Biochemist: This site has an arginine midway along a helix, between an aspartate and a lysine. The target is a DUF167 domain-containing protein from unclassified Thermoplasmatales, and the binder is a nanobody, numbered sequentially.

Target: MKIDVIVRHGDRPVEEIEGKVVVFTNEKRKNNRANVDVIRQLAKYYSVSISNIRIVAGATRPKKTIEIVM

Starting nanobody: QVQLQESGGGSVQAGGSLRLSCVASGSISNIYAIDWYRQAPGKQRELVAGITSGGRTIYGDFVKGRFTISRDNAKNTVYLQMDSLKPEDTAVYYCAALEVLGGNGYKVYWGHGTQVTVSS

Structural biologist: That is the target's Arg40. Every structure and outcome here is a model's prediction, untested by experiment. Each change is made to the nanobody and judged against the template, our best design so far.

Biochemist: Suppose we introduce p.Ser53Asp in CDR2. What happens to binding?

Structural biologist: Ser53 only grazes the target's Arg33. Predicted binding increases, so this becomes the template. Asp53 forms a salt bridge with Arg33, probably the source of the gain, and the binder's Arg56 picks up one with target Glu27.

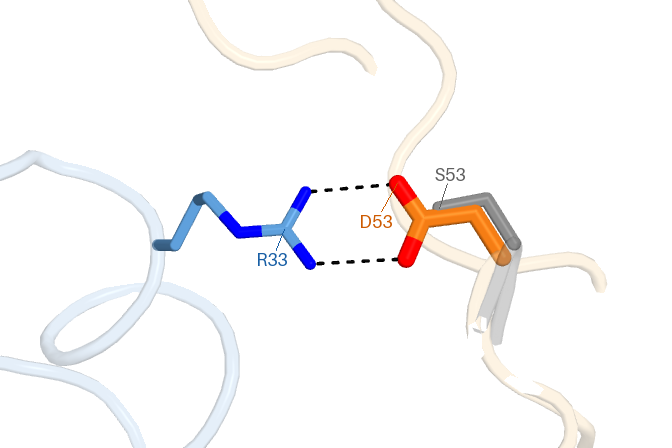
p.Ser53Asp beside Arg33, with old side chains gray, new ones orange and target residues blue in all close-ups. In every panel, a dashed line is a polar contact in that particular model; only those that persist from model to model count as bonds in the text.

Biochemist: How does p.Leu98Arg, in CDR3, alter recognition?

Structural biologist: Leu98 rests against target Val36, Arg40 and Ile50. Predicted recognition worsens sharply, and the model cannot place the binder reliably. A long cation presumably suits neither those hydrophobic residues nor Arg40.

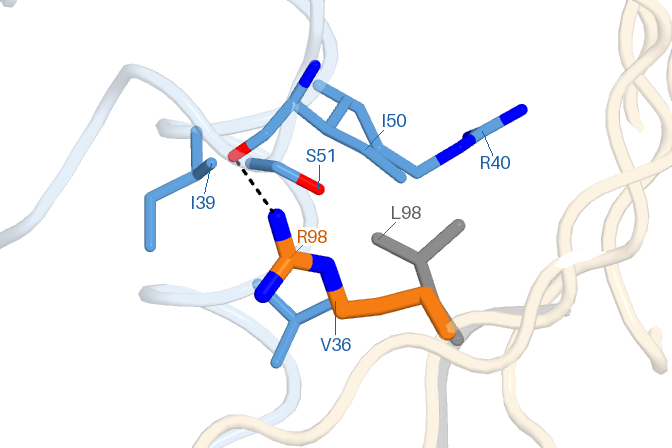
p.Leu98Arg with target Val36, Arg40 and Ile50.

Biochemist: Is p.Tyr59Ile, in CDR2, tighter or looser?

Structural biologist: Tyr59 just brushes target Lys44. Neither; predicted affinity matches the template. Isoleucine is equally peripheral, so the ring seems dispensable. The bridge from Arg56 to target Glu27 disappears without evident cost.

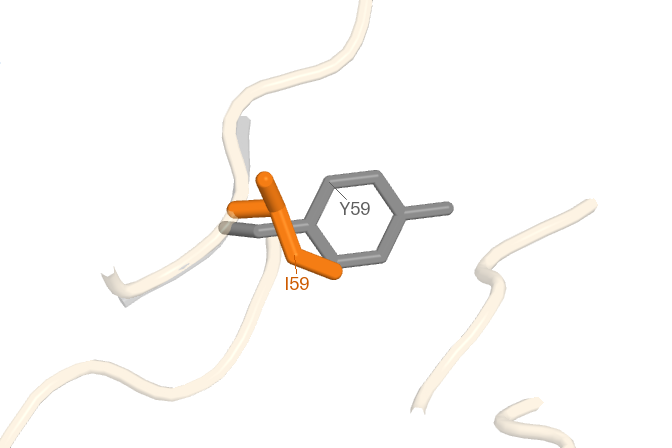
p.Tyr59Ile, with no target residue near enough to draw.

Biochemist: Would p.Arg56His, also in CDR2, beat the template?

Structural biologist: Arg56 pairs with target Glu27 and Asp37 but lies near the like-charged Arg40. Probably not; they come out even. His56 makes no lasting contact, so relief from repulsion may offset the lost salt bridges.

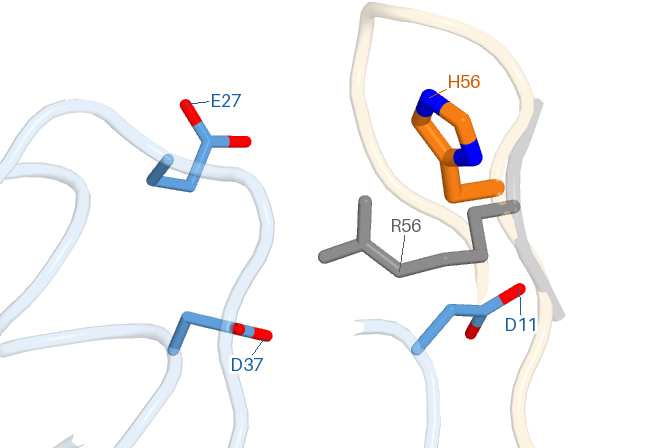
p.Arg56His with target Asp11, Glu27 and Asp37.

Biochemist: Imagine p.Arg56His + p.Leu98Asn + p.Tyr106Phe. How would affinity compare?

Structural biologist: Besides the Arg56 and Leu98 contacts just described, Tyr106 in CDR3 lies against target Val36 and Ile39 and hydrogen-bonds to the Ile53 backbone. Predicted affinity is comparable. His56 disengages and Asn98 retains only Arg40, while Phe106 loses the hydrogen bond but adds Ile50. Gains and losses could be cancelling.

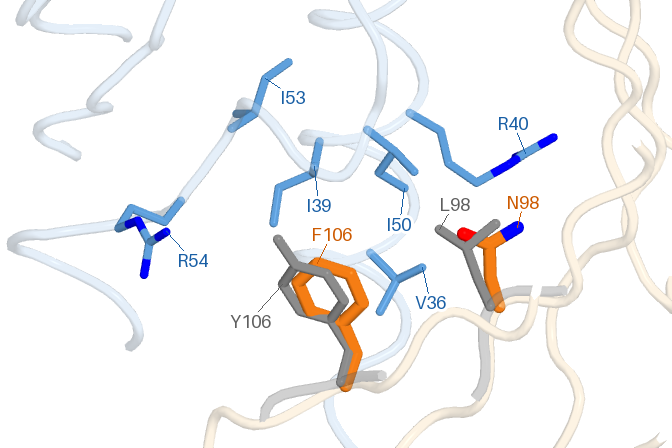
p.Tyr106Phe and p.Leu98Asn with target Val36, Ile39, Arg40 and Ile50.

Biochemist: What happens to binding with p.Tyr106Met alone?

Structural biologist: That removes the ring and its hydroxyl bond to target Ile53. Modelled binding stays put. Methionine still covers target Val36 and Ile39, suggesting that hydrophobic bulk is enough here.

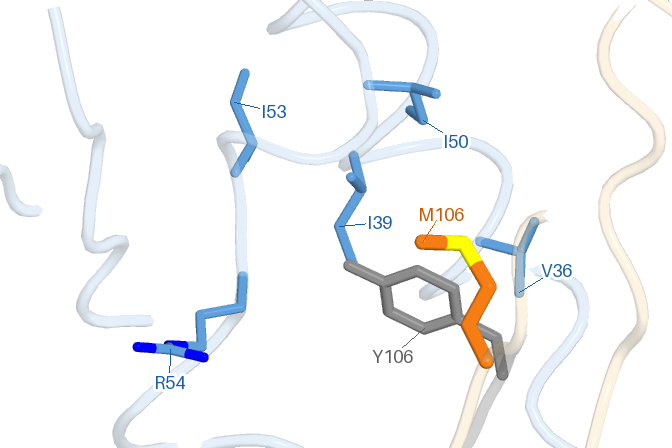
p.Tyr106Met with target Val36, Ile39 and Ile53.

Biochemist: How does p.Ile58Val, in CDR2, affect recognition?

Structural biologist: Ile58 makes only glancing contact with target Arg40. Predicted recognition worsens. Valine settles against target Lys44 instead; being a carbon shorter, it may fill the space between the two less well.

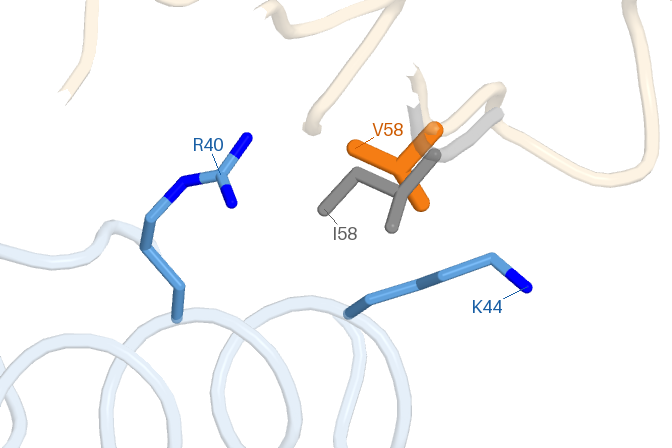
p.Ile58Val with target Arg40 and Lys44.

Biochemist: Is p.Tyr32Ser, in CDR1, tighter or looser?

Structural biologist: Tyr32 spreads across target Glu27, Arg33, Val36, Asp37 and Arg40, hydrogen-bonding to both acids. Looser, by prediction. Serine scarcely reaches Arg33 and Val36, probably leaving that surface uncovered.

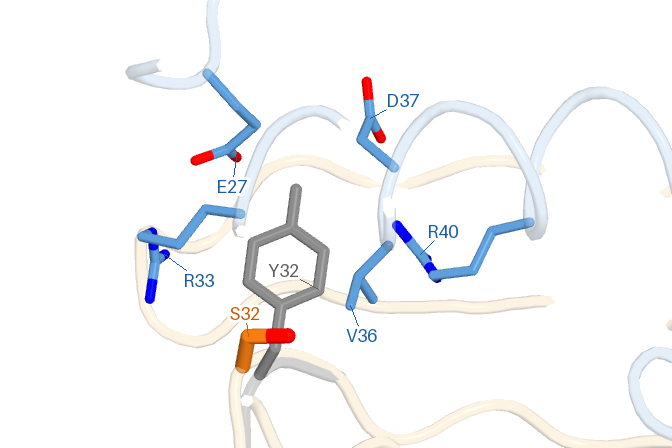
p.Tyr32Ser with target Glu27, Arg33, Val36, Asp37 and Arg40.

Biochemist: Would p.Tyr32Lys, at that same spot beside the acids, beat the template?

Structural biologist: Probably not; it is predicted to fall far short. Lysine touches only target Val36, pairing with neither acid, and the binder's Asn104 and Gly105 lose their backbone hydrogen bonds to target Asn32. The target's Arg33 and Arg40 may repel the new charge.

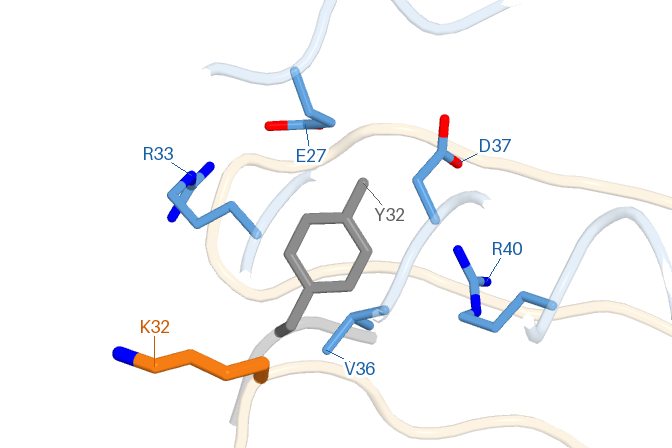
p.Tyr32Lys with target Glu27, Arg33, Val36, Asp37 and Arg40.

Biochemist: How would affinity compare with p.Val108Leu, in CDR3?

Structural biologist: Val108 sits against target Ile50. Predicted affinity is much lower. Leucine leaves Ile50 and merely skims target Ser51, and the binder's Tyr37 loses its packing against Ile50 too. The longer side chain seems to disrupt a snug hydrophobic cluster.

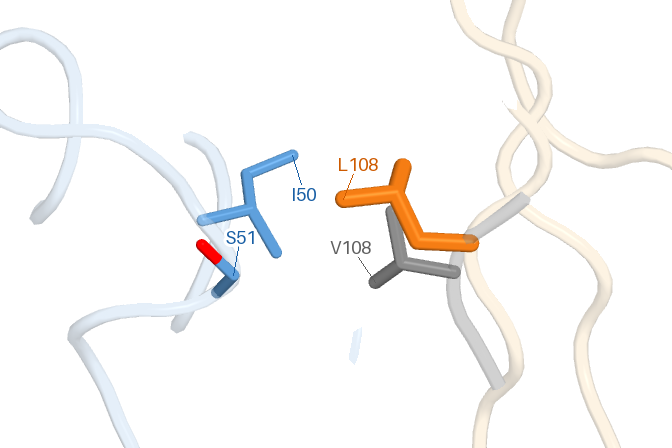
p.Val108Leu with target Ile50 and Ser51.

Biochemist: Say we introduce p.Leu98Glu. What happens to binding?

Structural biologist: Leucine, again, contacts target Val36, Arg40 and Ile50. Predicted binding holds steady. Glutamate keeps those contacts and adds a salt bridge to Arg40, perhaps just repaying the cost of burying a charge. This position apparently tolerates an acid far better than arginine.

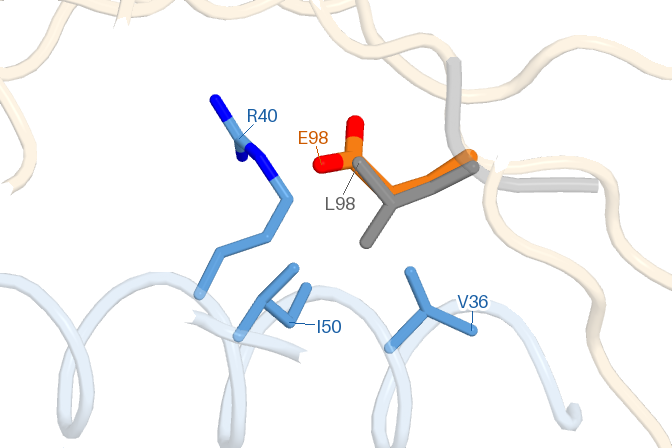
p.Leu98Glu with target Val36, Arg40 and Ile50.

Biochemist: How does p.Ile58Gln alter recognition?

Structural biologist: It replaces the isoleucine that grazes target Arg40, and modelled recognition worsens. Glutamine reaches both Arg40 and Lys44 on the target, but the binder's Asp61 loses its salt bridge to Lys44. A polar amide may sit poorly against their hydrocarbon stems.

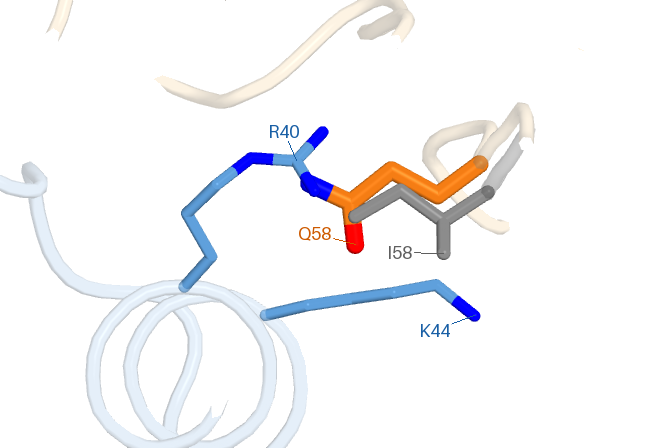
p.Ile58Gln with target Arg40 and Lys44.

Biochemist: Is p.Asp53Thr a tighter or a looser binder?

Structural biologist: Asp53 holds the salt bridge to target Arg33. Looser, the model predicts. Threonine, like the original serine, hardly meets Arg33, which supports the idea that the negative charge is what counts.

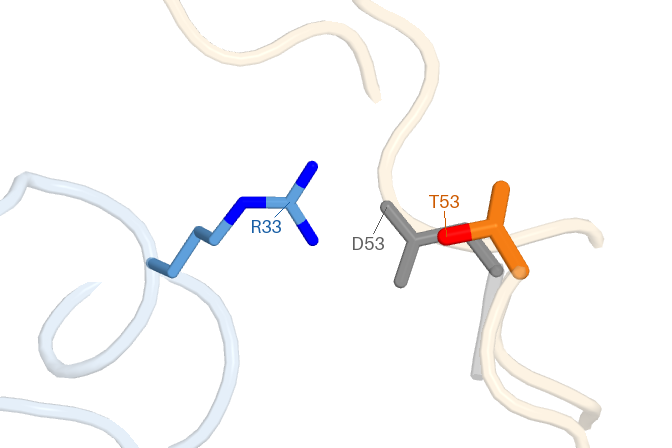
p.Asp53Thr beside target Arg33.

Biochemist: If p.Ala33Met were built, in CDR1, would it beat the template?

Structural biologist: The binder's Ala33 nestles against target Arg40. Probably not; the prediction falls well short. Methionine still touches Arg40, but the binder's Tyr32 and Leu98 both lose contact with it, as though the extra bulk displaces the arginine.

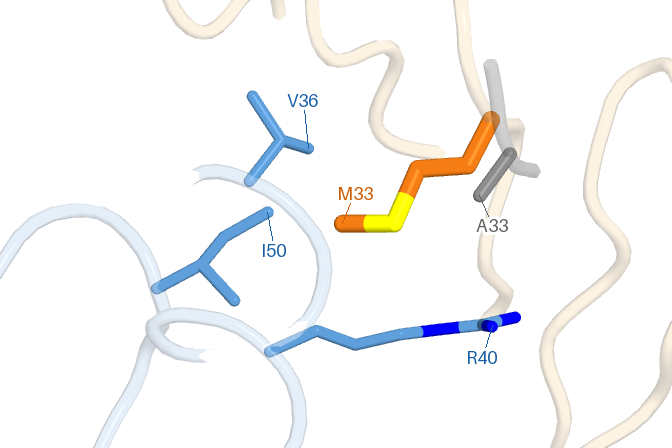
p.Ala33Met with target Val36, Arg40 and Ile50.

Biochemist: Imagine p.Tyr32Met. How would its affinity compare?

Structural biologist: That gives up the tyrosine's ring and its hydrogen bonds to target Glu27 and Asp37. Predicted affinity is roughly unchanged. Methionine still spans target Glu27, Arg33, Val36 and Asp37. Alongside serine and lysine, this suggests that uncharged coverage matters more than hydrogen bonding.

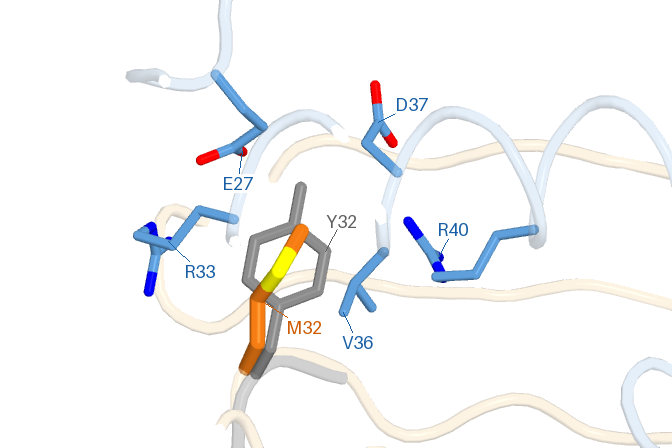
p.Tyr32Met with target Glu27, Arg33, Val36, Asp37 and Arg40.

Biochemist: What happens to binding with p.Ala33Ser + p.Arg56Lys + p.Val100Leu?

Structural biologist: Ala33 touches target Arg40, Arg56 bridges to target Glu27 and Asp37, and Val100 in CDR3 meets target Asn32. Predicted binding increases, and all three enter the template. Ser33 adds a hydrogen bond to Arg40, Lys56 switches to target Asp11, away from Arg40's charge, and Leu100 extends to target Arg33 and Val36. Any of these could help, but none is isolated.

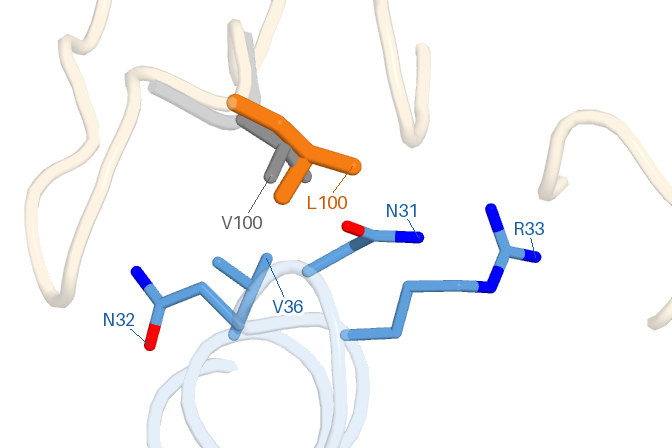
p.Val100Leu with target Asn32, Arg33 and Val36.

Biochemist: How does p.Asp35Met + p.Ile58Leu + p.Tyr59Phe alter recognition?

Structural biologist: Asp35 in CDR1 forms a salt bridge with target Arg40, Ile58 brushes that arginine, and Tyr59 has a backbone hydrogen bond to target Lys44. Predicted recognition worsens greatly. Met35 turns to target Ile50, Leu58 lies against Arg40 and Lys44, and Phe59 only skims Lys44. The binder's Ser33 also lets go of Arg40. I suspect the lost salt bridge, though this design cannot apportion blame.

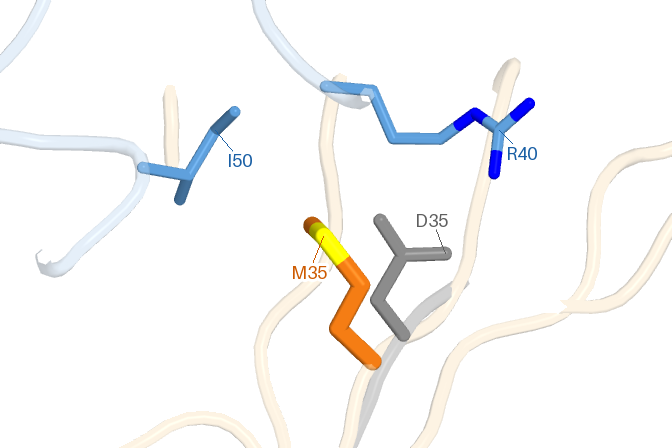
p.Asp35Met with target Arg40 and Ile50.

Biochemist: Is p.Ile58Leu by itself tighter or looser?

Structural biologist: Isoleucine still has only its faint contact with target Arg40. Tighter, by prediction, and this becomes the template. Leucine lies along Arg40 and Lys44, although the binder's Tyr59 loses its backbone bond to Lys44. It seems to offer the reach valine lacks without glutamine's polarity. The previous loss therefore probably comes from the other changes.

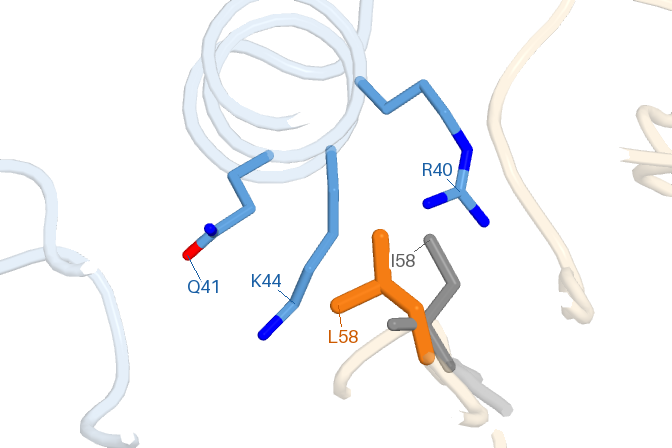
p.Ile58Leu with target Arg40, Gln41 and Lys44.

Biochemist: Would p.Gly50Ala, in CDR2, beat the template?

Structural biologist: Gly50 lies at the edge of contact with target Arg40. Probably not; it is predicted to fall far short. Alanine adds little contact, while the binder's Ser33 and Asp35 both lose their hold on Arg40. Even a methyl group apparently pushes the arginine out of place.

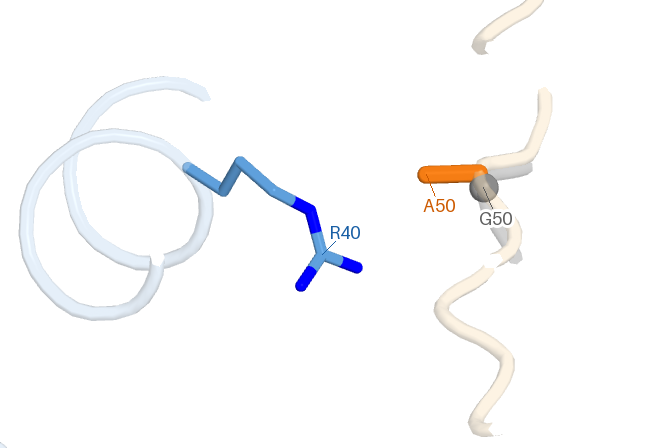
p.Gly50Ala beside target Arg40.

Biochemist: Which design is best overall?

Structural biologist: The one carrying p.Ala33Ser + p.Ser53Asp + p.Arg56Lys + p.Ile58Leu + p.Val100Leu. It is predicted to bind far better than the start, with a confidently modelled interface.

Its sequence: QVQLQESGGGSVQAGGSLRLSCVASGSISNIYSIDWYRQAPGKQRELVAGITDGGKTLYGDFVKGRFTISRDNAKNTVYLQMDSLKPEDTAVYYCAALELLGGNGYKVYWGHGTQVTVSS

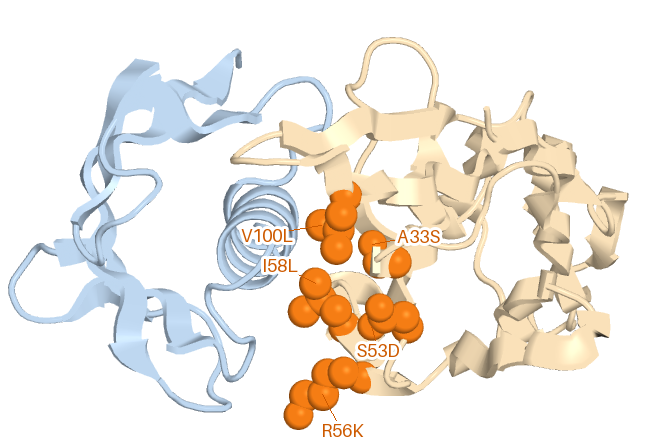
The final complex, target pale blue and binder pale orange, with side chains that differ from the start as orange spheres.

Biochemist: So what does this target want from a binder?

Structural biologist: The predictions favor a close-fitting socket for target Arg40: an acid at binder position 35, a small residue at 33, glycine at 50, and leucine at 58, which also reaches target Lys44. They favor an acid at 53 for target Arg33, and a large uncharged residue, tyrosine or methionine, at 32.

The target's Val36 and Ile50 anchor the hydrophobic side, met by the binder's Leu98, a bulky residue at 106, a compact Val108 and framework Tyr37 and Trp110. Position 98 also accepts glutamate. Lys56 and Leu100 belong to the best design, though their individual worth is unknown.

The predictions argue against lysine at 32, arginine at 98, serine at 32, valine or glutamine at 58, losing the acid at 53, and added bulk at 33, 50 or 108.